# Reading the interface of a minibinder and an Lcl domain

An isoleucine on one of the target's helices lies against four binder side chains at once. It belongs to an Lcl C-terminal domain-containing protein from Desulfobulbaceae, paired here with a 91-residue, four-helix minibinder. Every structure and binding effect below is computed, and none is measured.

Target sequence: MKTTHFTQICRIMVVCFSLLQIHTVANGGSLKNIGNGICLDQEKGLMWQIDKSKRYSDIEDVKVYGNKLNLGNYTDWRLPTTMESLELRGIISIQGNNDCQFPKLESRYWLVDKKRGTVPVKLELECFCRGDFNLVLGNKGYVRMVRDIK

Starting binder: NPAVEEALEELVRLFIAINPAEILRYRRRNKLSDEEAVDYFARRFRRSIRRRVRRARRDGDPEYSFITERQIDELERRLRERLRDFLRRYQ

Predicted structure:
Amino acid sequence: MKTTHFTQICRIMVVCFSLLQIHTVANGGSLKNIGNGICLDQEKGLMWQIDKSKRYSDIEDVKVYGNKLNLGNYTDWRLPTTMESLELRGIISIQGNNDCQFPKLESRYWLVDKKRGTVPVKLELECFCRGDFNLVLGNKGYVRMVRDIK
Amino acid sequence: NPAVEEALEELVRLFIAINPAEILRYRRRNKLSDEEAVDYFARRFRRSIRRRVRRARRDGDPEYSFITERQIDELERRLRERLRDFLRRYQ
Repeated sequence: MKTTHFTQICRIMVVCFSLLQIHTVANGGSLKNIGNGICLDQEKGLMWQIDKSKRYSDIEDVKVYGNKLNLGNYTDWRLPTTMESLELRGIISIQGNNDCQFPKLESRYWLVDKKRGTVPVKLELECFCRGDFNLVLGNKGYVRMVRDIK
Repeated sequence: NPAVEEALEELVRLFIAINPAEILRYRRRNKLSDEEAVDYFARRFRRSIRRRVRRARRDGDPEYSFITERQIDELERRLRERLRDFLRRYQ
């Protein structure tokens, strides 16, 4: 094979690859339903469980629920942090719920809070100023698990 | 102190995360440029931090009671950068 022909083949492959990258970047969304009951948040490097559990009042039942969860054959599902829970609500409020179609967002969910540990809480926003919110502790809550994209 | 720095960075993240849709609605309703919106919310952020510091000092909460004005200036700078990126993304 002549050197000129090999060089032309390499140029064609580079151009095609670049065009494909441009198209994939233009189609990116913040939340995507990727099947198996999983909602992908590529920007934050997270996968969310789309469904929610029943309500649990005992942290041990929450642990059992998490240990059984194997959506997409993943076994590293965990409770979200307070920040992750807020950020999911925020994304849905901007983009809507059209792709992942989370079921009705309940008021109280289990999460891991830096100060309070693993608790079922309602996130209440203050009426004014963006700088504050309240965690209203409860006796029971739903579970929606999350995992880190490796 | 890494624990203090993490807490300070979390304040910046929280400000936007609490209600990002309202930030976008406020810019739209008031026909603000991105920099006008950044200025408005940066002032809100400073007021919020100062209120938190006052409350912490009153209540003896060590987490925020020692935040200095220099640290508030740095937090505002970080918030302005995050707000610009956010507003650019959601035109």

That isoleucine is target I94. Each mutation alters the binder, and each mutant is compared with the current lead, initially the starting design.

## Around target I94 and the interface rim

Binder Y90, just past helix 4, rests on target I94. Does Y90→F exceed, retain or fall short of the lead's predicted binding? It retains it. Phenylalanine touches target I94 and Q95, so the hydroxyl seems dispensable here. The lead stays.

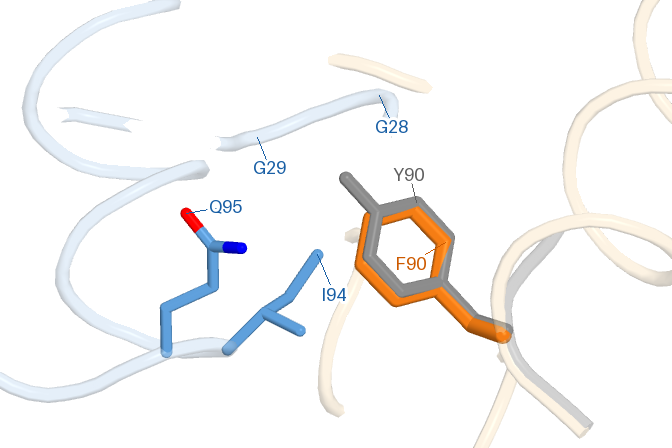
Y90→F near target I94 and Q95, with the old side chain gray, the new one orange and target residues blue. These views use one predicted model apiece and draw its polar contacts as dashes; the text goes by what most predictions agree on, which may be fewer bonds.

E6 in helix 1 forms a salt bridge with target K114, while E22 in helix 2 has no lasting partner. Does E6→A/E22→M weaken or strengthen the modelled grip? Neither, so the pair is dropped. The bridge disappears and M22 meets target F128; these changes may be minor or may cancel.

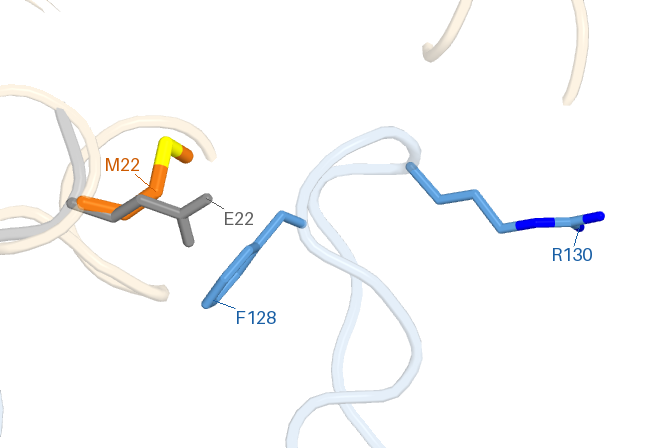
E22→M with target F128 and R130.

S48 in helix 3 grazes target G131. How does predicted binding shift with S48→V? It hardly moves. Valine reaches target R130 and G131, and binder F15 and I18 meet target F128, but the extra contact earns no change of lead.

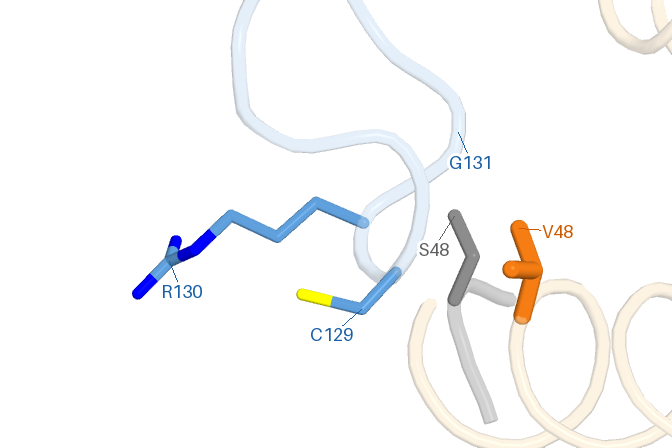
S48→V with target C129, R130 and G131.

E6 pairs with target K114, and P20, at the start of helix 2, sits against target G90 and I94. Does E6→Q/P20→V match the lead's computed binding? It falls far short. V20 keeps proline's partners, but the bridge is lost and the binder shifts, bringing its R52 against target G131. Since E6 was replaced harmlessly in the earlier pair, suspicion falls on P20, though this mutant cannot settle it.

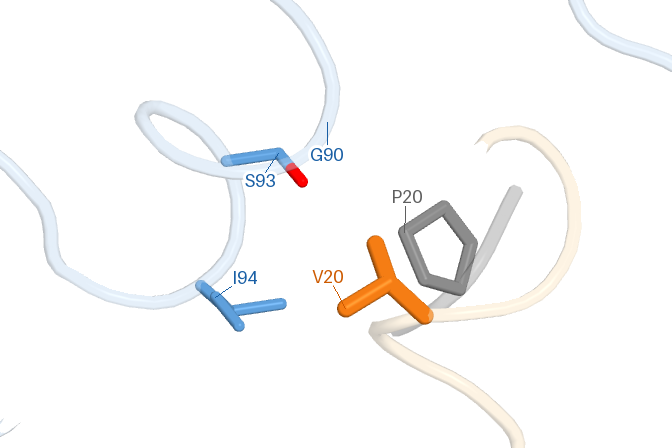
P20→V with target G90, S93 and I94.

R52 in helix 3 has no regular target contact, whereas F86 in helix 4 leans on target I94. Does R52→Q/F86→Y loosen or tighten the predicted hold? It loosens it greatly, leaving no reliable binding position. A hydroxyl may fit poorly beside the nonpolar I94, or the lost charge may matter; the two cannot be separated.

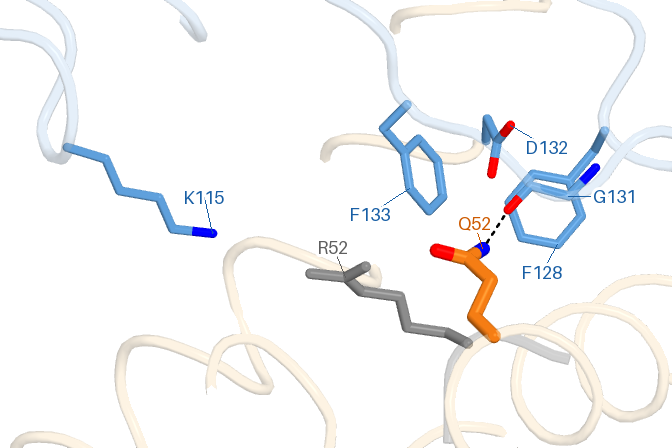
R52→Q with target K115, F128, G131, D132 and F133.

Helix 4 residues L79 and R82 both lack persistent target contacts. Which way does L79→I/R82→V move expected binding? Neither way. The new residues also stay clear of the target, although the binder repositions and its F15 meets target F128. The starting design still leads.

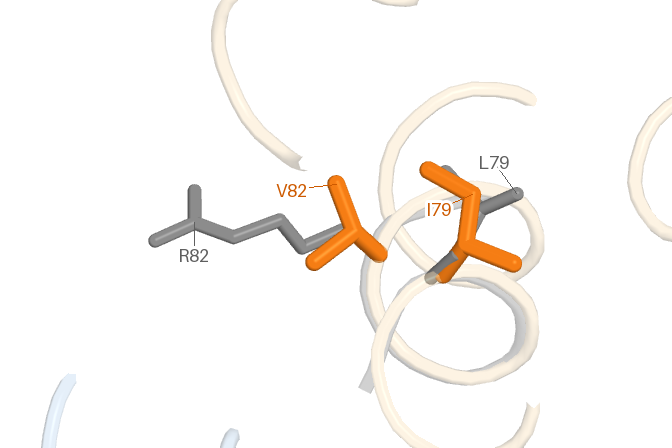
L79→I/R82→V, with the old binder overlaid on the new pose and no target residue near enough to draw.

## The target's helical face and the 128–133 stretch

A17 in helix 1 only brushes target M83, L86 and E87. Does A17→W exceed, retain or fall short of the lead's predicted binding? It exceeds it and becomes the current lead. Tryptophan spreads across target E87, G90, I91 and I94, though binder R13 leaves target M83. With no side chain, target G90 probably leaves room for the broad ring to cover surface that alanine cannot reach.

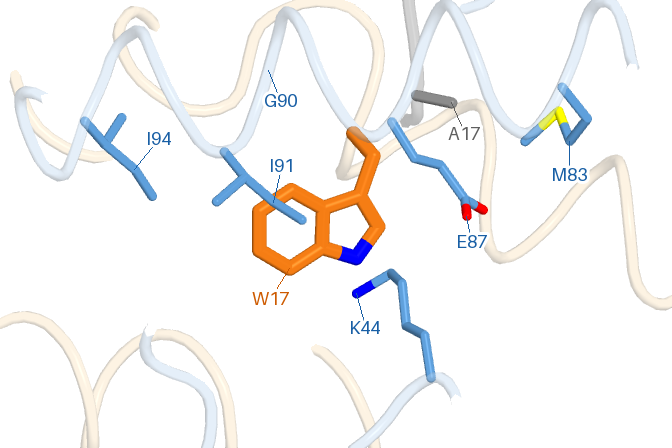
A17→W with target E87, G90, I91 and I94.

In this lead, R52 hydrogen-bonds to the backbone of target G131 and forms a salt bridge with target D132. Does R52→Y weaken or strengthen the modelled grip? It is essentially unchanged, and arginine stays. Tyrosine lies against target F133 instead, perhaps offsetting the lost polar links, which include one from binder Y90 to target Q95.

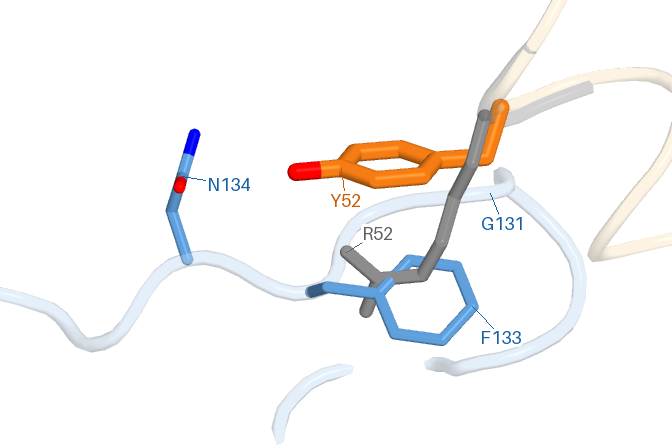
R52→Y near target G131, F133 and N134, with the old binder overlaid on the new pose.

Its neighbour R51 just skims target C129. How does computed binding shift with R51→W? It holds level, so the lead is unchanged. The ring settles on target R130, whose long, flexible side chain may make a poor platform.

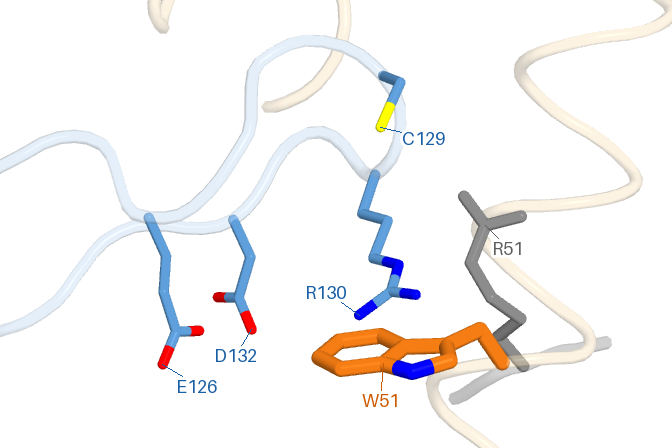
R51→W with target C129 and R130.

E22 now lies against target R130 in a salt bridge, and S48 hydrogen-bonds to that arginine's backbone. Does E22→L/S48→F keep the lead's predicted binding? It does, without displacing the lead. L22 meets target F128 and F48 covers target G131. Binder R55 gains links to target E126 and N134, while R52 loses its backbone bond. Gains and losses appear to balance.

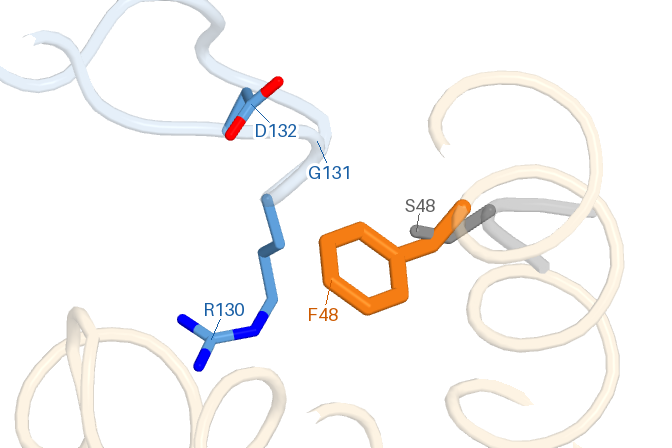
S48→F with target R130, G131 and D132.

## The turn between helices 1 and 2

P20 still rests on target G90 and I94. Does P20→V alone weaken or strengthen the expected grip? It weakens it and is discarded. Valine touches the same residues, but the binder moves. Despite some new contacts, W17 leaves target I94, R52 leaves the target G131 backbone, and D61 loses its bridge to target K115. Proline's rigid ring probably helps position the surrounding residues.

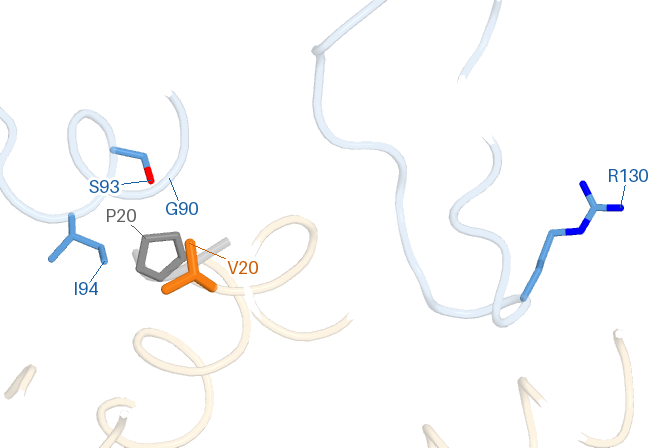
P20→V with target G90, S93 and I94.

L14 in helix 1 contacts target M83, G131 and F133. How does predicted binding shift with L14→I? It shifts upward, and this mutant becomes the current lead. Isoleucine trades target G131 for L86, and binder E10 and R13 join it on target M83, although the D61 bridge and Y90 hydrogen bond go. Branching nearer the backbone seems to suit this hydrophobic patch.

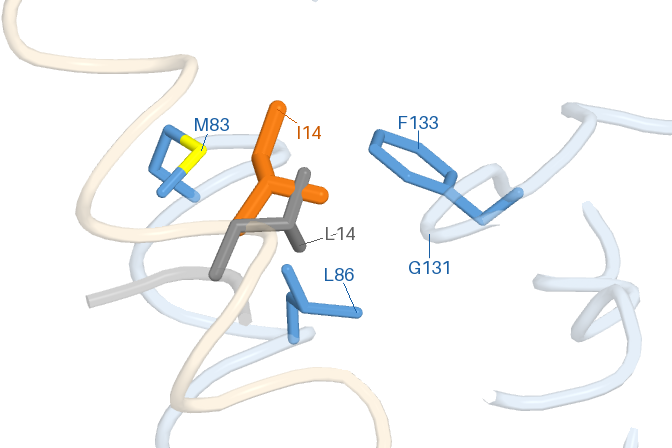
L14→I with target M83, L86, G131 and F133.

Return to P20, against target G90 and I94. Does P20→G exceed, retain or fall short of the lead's modelled binding? It falls far short, with no dependable bound arrangement. Glycine removes both the packing surface and the backbone restraint. Since valine offers packing and also fares worse, proline's shape and stiffness likely matter.

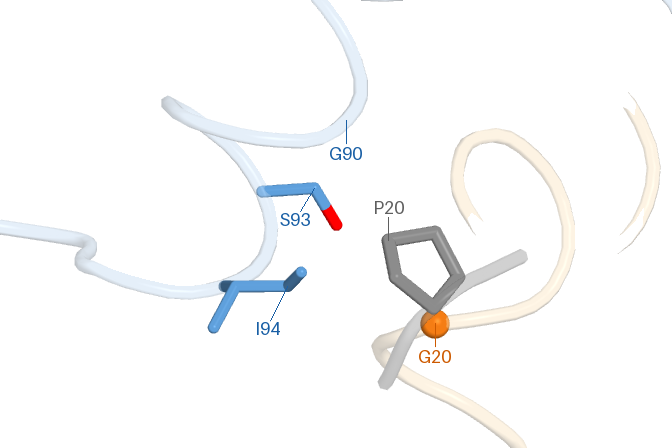
P20→G with target G90, S93 and I94.

W17 now touches target K44, E87, G90 and I91. Does W17→A loosen or tighten the predicted hold? It loosens it, so tryptophan stays. Alanine reaches only target L86, supporting the idea that broad coverage matters here even with I14 present.

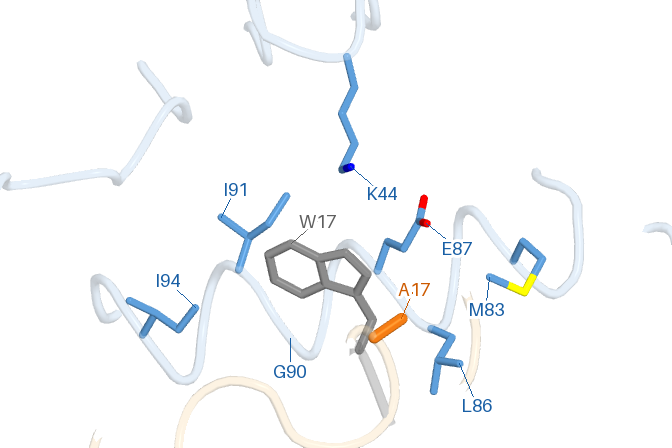
W17→A with target K44, L86, E87, G90 and I91.

I18 in helix 1 lies against target L125, D132 and F133, while S48 hydrogen-bonds to the target R130 backbone. How does computed binding shift with I18→V/S48→F? It rises, and both mutations are kept. V18 exchanges target L125 for L86, F48 covers target G131 and D132, and binder R44 bonds to the target F128 backbone. Binder E63 loses its bridge to target K115, and R89 packs less against target E43. The smaller valine may help the ring settle, but neither mutation is tested alone.

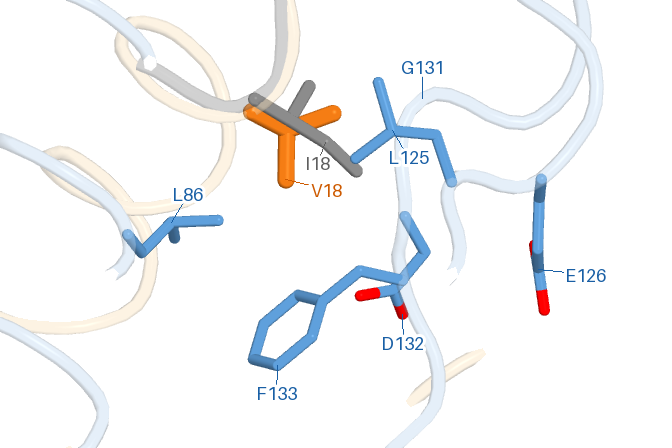
I18→V with target L86, L125, D132 and F133.

## The whole interface

The best design carries L14→I/A17→W/I18→V/S48→F. It is predicted to bind far better than the start, with a confidently modelled interface.

Final binder: NPAVEEALEELVRIFIWVNPAEILRYRRRNKLSDEEAVDYFARRFRRFIRRRVRRARRDGDPEYSFITERQIDELERRLRERLRDFLRRYQ

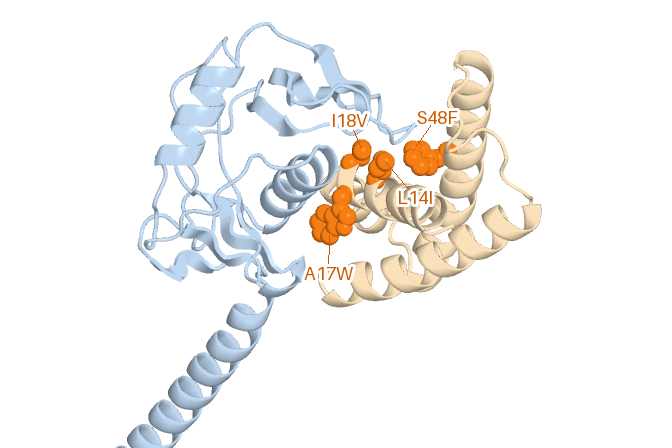
The final complex, with the target pale blue, the binder pale orange and the changed side chains as orange spheres.

What does this target want? The predictions favor a hydrophobic centre: a large aromatic at binder position 17 over target G90 and I91, and isoleucine at 14 against target M83 and F133. They also favor valine at 18 together with phenylalanine at 48, beside target G131 to F133. Proline belongs at 20, joining binder L24, F86 and an aromatic at 90 around target I94.

Complementary charges line the edge: binder acids face target K114 and K115, and binder arginines face target E43, E87, E126 and D132. Several of these bridges can go without a predicted penalty, while added nonpolar contact at binder 22 or 51 brings no evident gain. The predictions argue against shrinking W17 to alanine, replacing P20 with valine or glycine, and combining R52→Q with F86→Y.